# Antibody mutations against a Klebsiella FimD/PapC domain protein

The target is a FimD/PapC N-terminal domain-containing protein from Klebsiella pneumoniae.

Target sequence: QGMASVNGPDTPTGEYLVDVIVNGTLIKSGVKIRFSPVNGGQRTEPCLPLSLMQAAQVKSLPDNALQNSCRPLRDWVSRGEWQFDSATLQLRLTLPMSELMHRPRGY

Starting antibody Fv, numbered sequentially along each chain: VH: QVQLVQSGAELKKPGASVKLSCKASGYTSTNSFMSWVKQATGQGLEWIGEINLRDGDAYYNEKFKGRATLTADKSTSTAYMELRSLRSEDSAVYFCARRASGRAFGIWGTGTTVTVSS VL: DIQMTQSPSSLSASVGDRVTITCKASDHAFKRVAWYQQKPGQAPRLLISGASKLETGVPSRFSGSGTGKDYTLTISSLQPEDFATYYCQQDLPIPLTFGGGTKVEIK

Folding the sequences together gives this model.
């Protein structure tokens, strides 16, 4: 028991201007993120745009420019985790280093 | 410290446009947001939208999207709000405001009165 | 969208009275609630942020409390300069929304 109290009440469905932190580093401030219901439950999850995944330097992103599309974190990074703190409006993404790009030096 | 200096009162006819300015005096922040808030005479407060002065990204209350345009001039620390196709219900005081820590509006301009009359 | 329902819309009080103003959010606001004071012809002045954080320079007779959907501004001993209109505001999802205001008048 106590599973329902681990994270407190879910973030209500809506759009939020959040700070996005990837692996402890702030990468963007004031990003508009929609929280949407997860099927069959009261939980919500953030819908993440391609541009945010690009800013986070995620590998192997699609080249197609799907306008206004966003996806749950698991669709971008299957072993990624997210945490949202409604009190501070911080969206923390924990991404495996194997999923992130390595930049060549001298470029 | 930081003060928000707003442009002067405007008298407009229905159908016209107005562009209001809000200049941050003493502003030095590199990560700053500016919001715009409407208050019709004797009425409450209504959030219009917000612009990130650093990169120019703007977000709107859907009620105003399509008629309001938020812009900024980073070199002069000035935010602008243009409201098009003015109607009599647009008559109001328009405030600019900056977030304090935690995103509440800690710094407000003195407001610009816009009057729309035929 | 989160709507903020503020009550009462007006009240009459005497100097020295304890005044309580309430604000109900239509969904959980996660203590992302601010309170403002506005006098005629002036811009609003921030009193409280984060439901309970007193802003610098605001007298300690002002306090805020609440959690979930229910938030309260209290003036412990009303002073002559406190006759004004008070607004609550949620700053969680956009659009940011204000309560309808409470006008505090001298009895």
């Amino acid at each position: 028991q106590g599973m329902a109290s681990v994270n407190g009440p879910d973030t209500p469905t809506g759009e939020y201007l959040v700070d996005v932190i990837v692996n402890g580093t702030l990468i963007k401030s004031g990003v508009k993120i929609r929280f949407s219901p997860v099927n069959g439950g009261q939980r919500t999850e953030p819908c993440l745009p391609l541009s945010l995944m690009q800013a986070a330097q995620v590998k192997s992103l699609p080249d197609n420019a799907l306008q206004n599309s966003c996806r749950p974190l698991r669709d971008w990074v299957s072993r990624g985790e997210w945490q949202f703190d409604s009190a501070t409006l911080q969206l923390r993404l924990t991404l495996p280093m194997s999923e992130l790009m390595h930049r060549p030096r001298g470029y | 410290q930081v003060q928000l200096v707003q442009s002067g009162a405007e008298l407009k006819k229905p159908g016209a446009s107005v562009k209001l300015s809000c200049k941050a005096s003493g502003y030095t922040s590199t990560n700053s947001f500016m919001s715009w808030v409407k208050q019709a005479t004797g009425q409450g407060l209504e959030w219009i939208g917000e612009i990130n002065l650093r990169d120019g990204d703007a977000y709107y209350n859907e009620k105003f999207k399509g008629r309001a345009t938020l812009t900024a001039d980073k070199s002069t620390s000035t935010a602008y709000m243009e409201l098009r196709s003015l109607r009599s219900e647009d008559s109001a005081v328009y405030f600019c405001a900056r977030r304090a820590s935690g995103r509440a509006f800690g710094i407000w301009g003195t407001g610009t009165t816009v009057t729309v009359s035929s | 969208d989160i709507q903020m329902t503020q009550s009462p819309s007006s009240l009459s009080a005497s100097v020295g009275d304890r005044v309580t103003i309430t604000c109900k959010a239509s969904d959980h606001a996660f203590k992302r609630v601010a309170w403002y004071q506005q006098k005629p012809g002036q811009a609003p002045r921030l009193l409280i942020s984060g439901a309970s954080k007193l802003e610098t320079g605001v007298p300690s007779r002002f306090s805020g409390s609440g959690t979930g959907k229910d938030y309260t501004l209290t003036i412990s001993s009303l002073q002559p300069e406190d006759f004004a209109t008070y607004y609550c505001q949620q700053d969680l999802p956009i659009p940011l929304t204000f309560g309808g205001g409470t006008k505090v008048e001298i009895k």

Every structure and effect described here is a computed prediction, and none rests on a binding measurement.

## Light CDR-L1 and CDR-L3

What does F to W at position 30 of the light chain, in CDR-L1, do to the starting design?

Result: The mutation is predicted to be very harmful. Light F30 lies against target loop residues P9, P12 and S86, whereas the variant has no reliable binding pose. The larger indole ring may not fit between these loops.

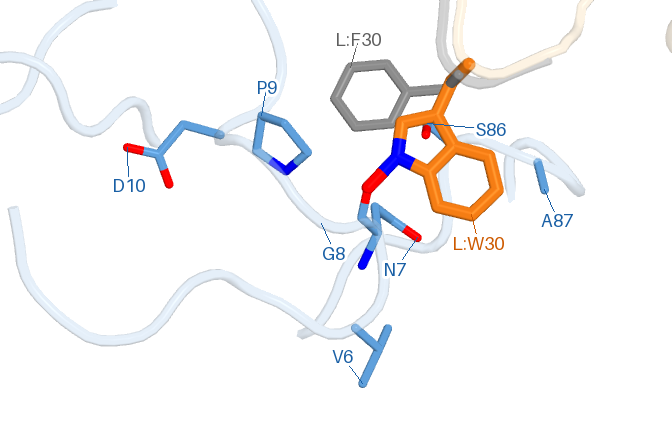
Light F to W at position 30 near target P9, D10 and S86, with the old side chain gray, the new one orange and target residues blue. Each close-up shows one of several predicted models, with close polar atoms joined by dashes; the text counts only contacts that most of the models share.

How does L to K at position 92, in light CDR-L3, fare?

Result: This variant scores far below the parent sequence. Light L92 touches target Y16 and S86, and with lysine the antibody cannot be placed with confidence. Burying a charge beside the aromatic ring is probably costly.

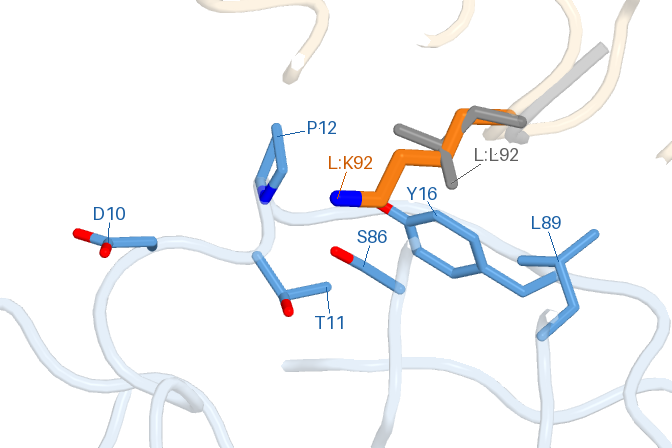
Light L to K at position 92, with target P12, Y16, S86 and L89.

What follows from F to P at light position 30?

Result: The calculation strongly disfavors it. No dependable pose emerges. Proline restricts the backbone and probably lacks the reach to replace the phenyl ring against target P9, P12 and S86.

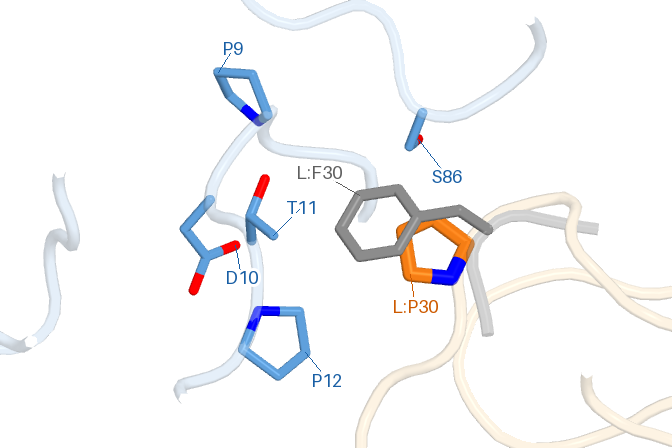
Light F to P at position 30, with target P9, P12 and S86.

What is the effect of P to Y at position 93, in light CDR-L3?

Result: It is predicted to destabilize the complex greatly. Light P93 rests on target Y16, while the variant's placement is uncertain. Proline may both shape the loop and offer a compact surface to that ring, roles a tyrosine would fill poorly.

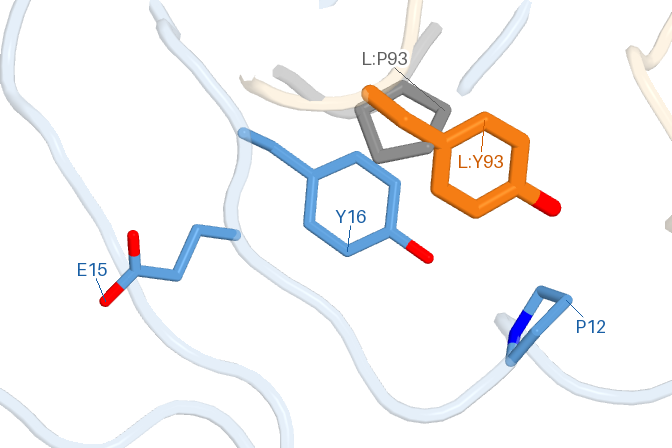
Light P to Y at position 93, with target P12, E15 and Y16.

## CDR-H2, light position 94 and CDR-L2

How does the design respond to N to Y at position 52, in heavy CDR-H2?

Result: The mutation is predicted to be highly deleterious. Heavy N52 only grazes target S29, yet replacing it leaves no trustworthy pose. That faint contact does not explain the loss, though a large ring might crowd the site.

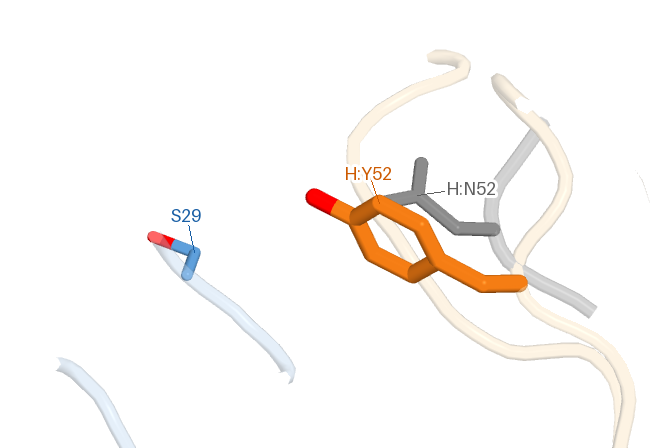
Heavy N to Y at position 52, with target S29.

What happens with I to D at position 94, in light CDR-L3?

Result: The variant scores far below the parent sequence. Light I94 forms a backbone-to-backbone hydrogen bond with target E15 and nestles against E15 and L17, on a strand. No convincing pose remains with aspartate, which offers little nonpolar surface and may repel target E15.

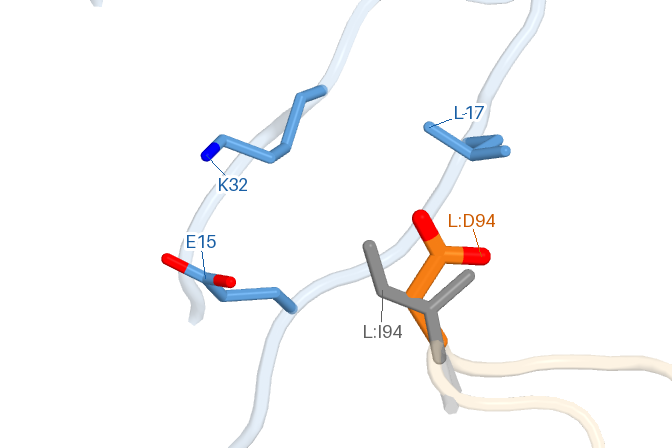
Light I to D at position 94, laid onto the parent's pose, with target E15, L17 and K32.

And I to R at light position 94?

Result: This is also predicted to be very harmful. Arginine could in principle pair with target E15, but the complex is not reliably modelled. Since neither charge works, the site probably depends on isoleucine's compact nonpolar shape against target L17.

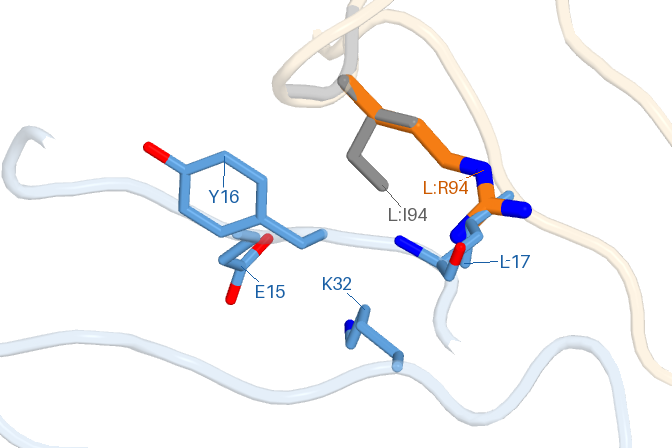
Light I to R at position 94, laid onto the parent's pose, with target E15, Y16, L17 and K32.

What does E to Q at position 55, in light CDR-L2, do?

Result: It is predicted to be beneficial, and the variant becomes the parent sequence. Neither side chain makes lasting contact with the target, although heavy F33 now touches target S29. Removing a negative charge may act indirectly, but the contacts leave the gain unexplained.

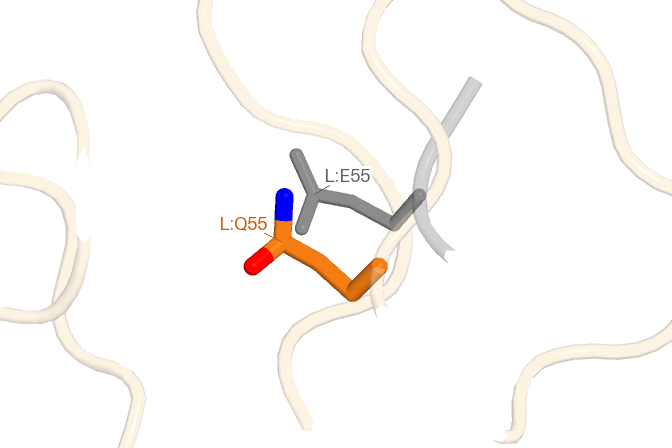
Light E to Q at position 55, with no target residue near enough to be drawn.

## CDR-H3 and the light-chain loops

How does R to Q at position 103, in heavy CDR-H3, compare with the parent sequence?

Result: It is strongly disfavored by the calculation. Heavy R103 hydrogen-bonds to the backbone of target L17 in the parent sequence, and in the starting design it also forms a salt bridge with target D19. The variant has no settled pose, suggesting that arginine's length or charge matters.

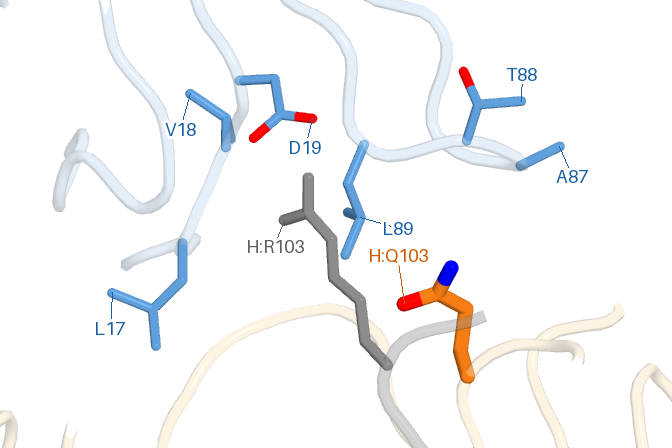
Heavy R to Q at position 103, with target L17, D19 and L89.

What comes of F to H at light position 30?

Result: The mutation is predicted to be neutral, and it is not kept. Histidine retains contact with target P9 and S86 but loses P12, while light R32 stops leaning on target A87. A smaller, more polar ring seems adequate here.

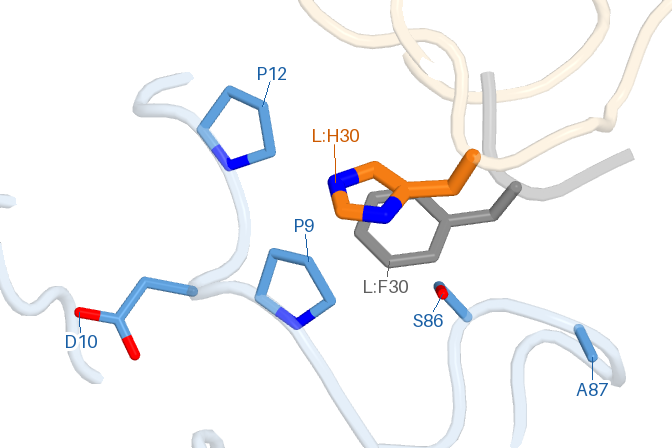
Light F to H at position 30, with target P9, P12, S86 and A87.

What about I to F at light position 94?

Result: This variant scores far below the parent sequence, where light I94 fits against target E15, L17 and K32. Phenylalanine gives no credible pose. Hydrophobicity alone appears insufficient, and the ring may disturb the backbone pairing with target E15.

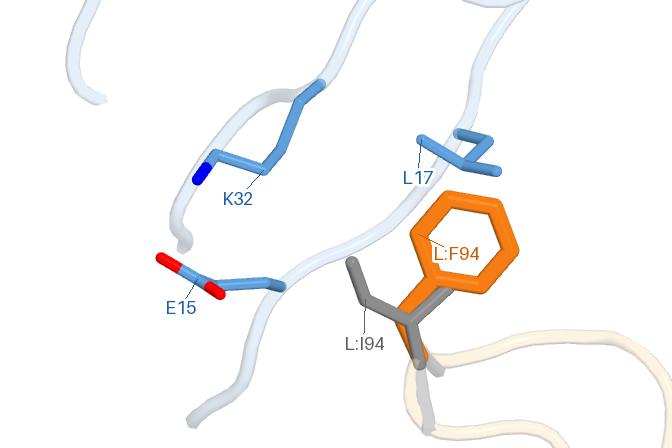
Light I to F at position 94, laid onto the parent's pose, with target E15, L17 and K32.

How does F to Q at light position 30 fare?

Result: It is predicted to be helpful and joins light Q55 in the parent sequence. Glutamine gives up the contacts with target P9 and P12, stays against S86, and hydrogen-bonds to S86 and the backbone of D10. A slim, flexible amide plausibly suits the polar groups on these loops better than a ring does.

Its neighbors adjust too. Light R32 gains a hydrogen bond to the backbone of target S86 but no longer presses against A87. Light L92 shifts from target S86 to P12, and light H28 leaves target P9.

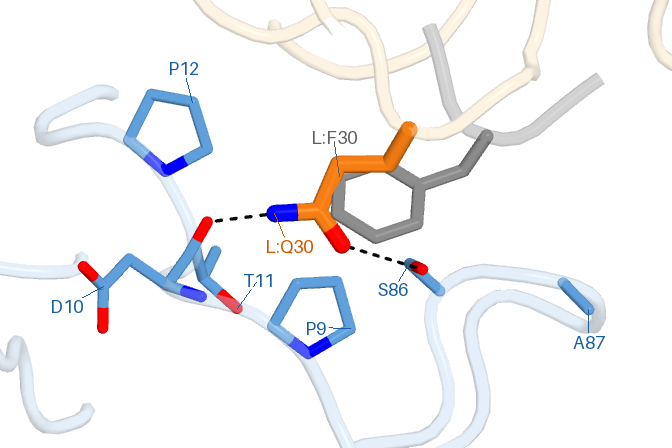
Light F to Q at position 30, with target P9, D10, P12 and S86.

## CDR-H1 and light position 32

What is the effect of F to L at position 33, in heavy CDR-H1?

Result: The mutation is predicted to be harmless but brings no clear gain, so heavy F33 stays. Leucine covers the same target residues, S29 and G30, suggesting that a ring is unnecessary. Heavy W47 and E50 now reach target L17, and heavy N52 hydrogen-bonds to the backbone of target S29, while light D27 loses target P12. These added contacts do not translate into a better design.

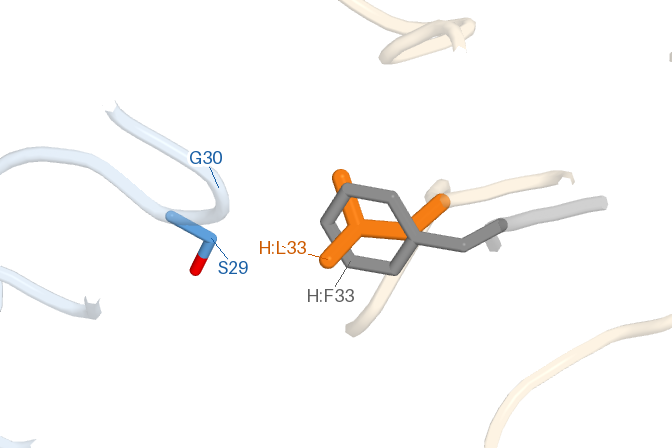
Heavy F to L at position 33, with target S29 and G30.

What follows from R to H at position 32, in light CDR-L1?

Result: It is predicted to destabilize the complex markedly. Light R32 hydrogen-bonds to the backbones of target S86 and A87 and lies along S86 and L89. Histidine keeps the bond to target S86 and touches A87, but loses the rest. Light Q30 also loses its packing against target S86, and light L92 slips off target P12. Arginine's reach and multiple hydrogen-bond donors probably hold this loop in place.

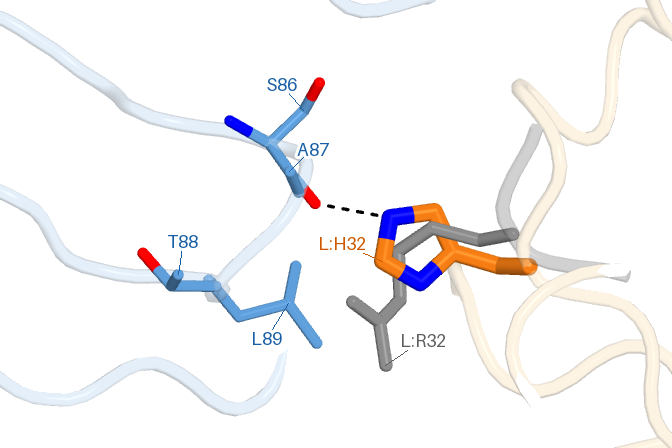
Light R to H at position 32, with target S86, A87, T88 and L89.

## CDR-L3 and CDR-H2

What does L to W at position 96, in light CDR-L3, do?

Result: The calculation favors it, and light W96 is carried forward with Q30 and Q55. Leucine has no persistent target contact, whereas tryptophan reaches target L17. The larger ring probably fills unused space beside this nonpolar strand residue.

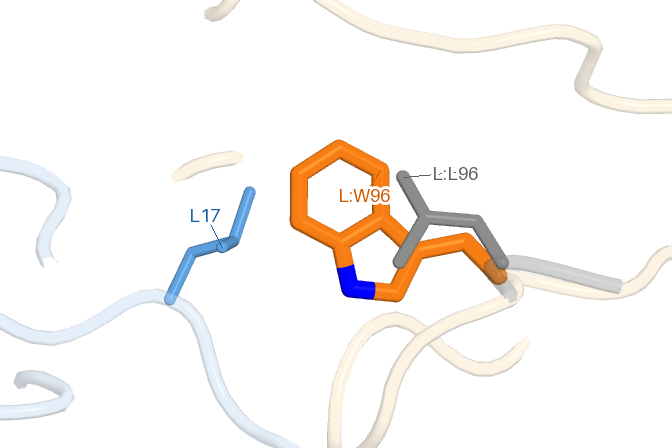
Light L to W at position 96, with target L17.

How does Y to L at position 59, in heavy CDR-H2, compare?

Result: The mutation is predicted to be very deleterious. Heavy Y59 spans target L17 and K32, but leucine reaches only L17. Heavy F33 also loses target S29, and light I94 loses target L17. The long, flat tyrosine likely bridges the target strands and helps seat the neighboring loops.

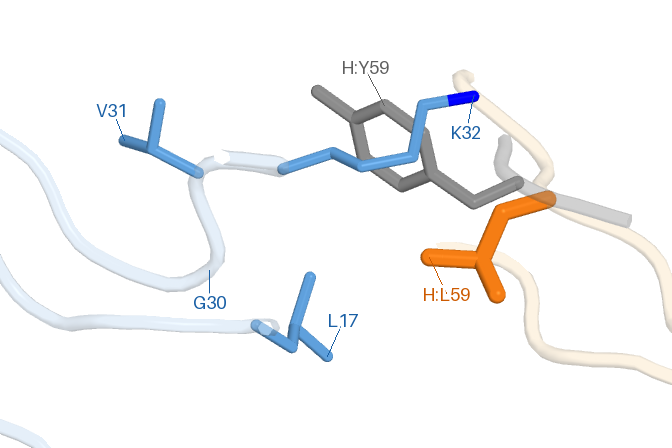
Heavy Y to L at position 59, with target L17, G30, V31 and K32.

What happens with P to D at light position 93?

Result: The variant scores far below the parent sequence. Light P93 sits against target Y16, and with aspartate the binding pose becomes uncertain. Tyrosine fares just as poorly here, which points to a need for proline's rigid, compact ring.

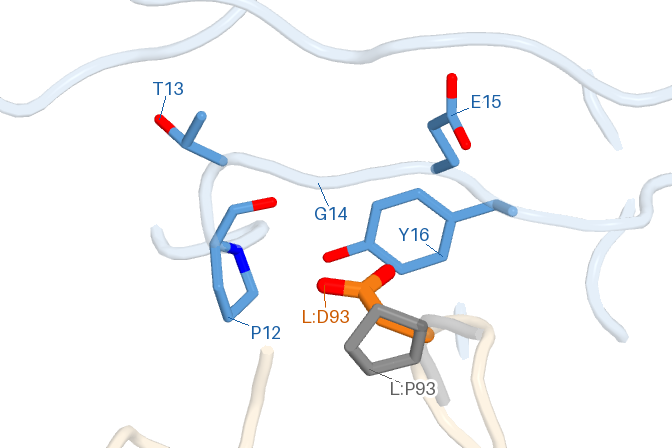
Light P to D at position 93, laid onto the parent's pose, with target P12, E15 and Y16.

## What this target wants from a binder

The best design carries three light-chain mutations: E to Q at position 55, F to Q at position 30 and L to W at position 96. It scores far above the starting design, and its interface is predicted with confidence.

Final sequence: VH: QVQLVQSGAELKKPGASVKLSCKASGYTSTNSFMSWVKQATGQGLEWIGEINLRDGDAYYNEKFKGRATLTADKSTSTAYMELRSLRSEDSAVYFCARRASGRAFGIWGTGTTVTVSS VL: DIQMTQSPSSLSASVGDRVTITCKASDHAQKRVAWYQQKPGQAPRLLISGASKLQTGVPSRFSGSGTGKDYTLTISSLQPEDFATYYCQQDLPIPWTFGGGTKVEIK

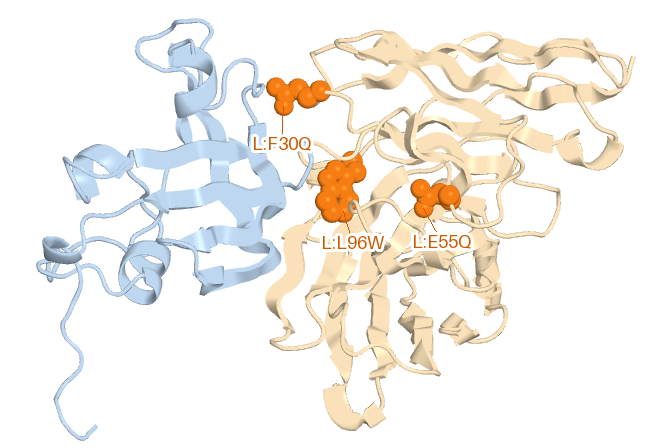
The whole final complex, with the target pale blue, the antibody pale orange and the side chains that differ from the start as orange spheres.

Along the target strand from E15 to L17, the predictions favor closely fitted, mostly nonpolar side chains. Light L92 and P93 cover target Y16, and light I94 pairs its backbone with target E15. Light I94, light W96 and heavy Y59 surround target L17, with the tyrosine extending to target K32. At heavy position 33, either phenylalanine or leucine can cover target S29 and G30.

At the target loops around D10 and S86, the predictions favor long hydrogen-bond donors that can reach the backbone, namely light Q30 and R32. They also prefer glutamine to glutamate at light position 55, for unclear reasons, and arginine to glutamine at heavy position 103, although that residue has no steady contact in the final model.

The calculation argues against the charged replacements tried at light positions 92 to 94, and against extra aromatic bulk at light 30, 93 and 94 or heavy 52. It also disfavors proline at light 30 and the shorter side chains tried at light 32 and heavy 59. The one place where a larger ring is predicted to help is light position 96, where it reaches target L17 from a site that had no steady contact.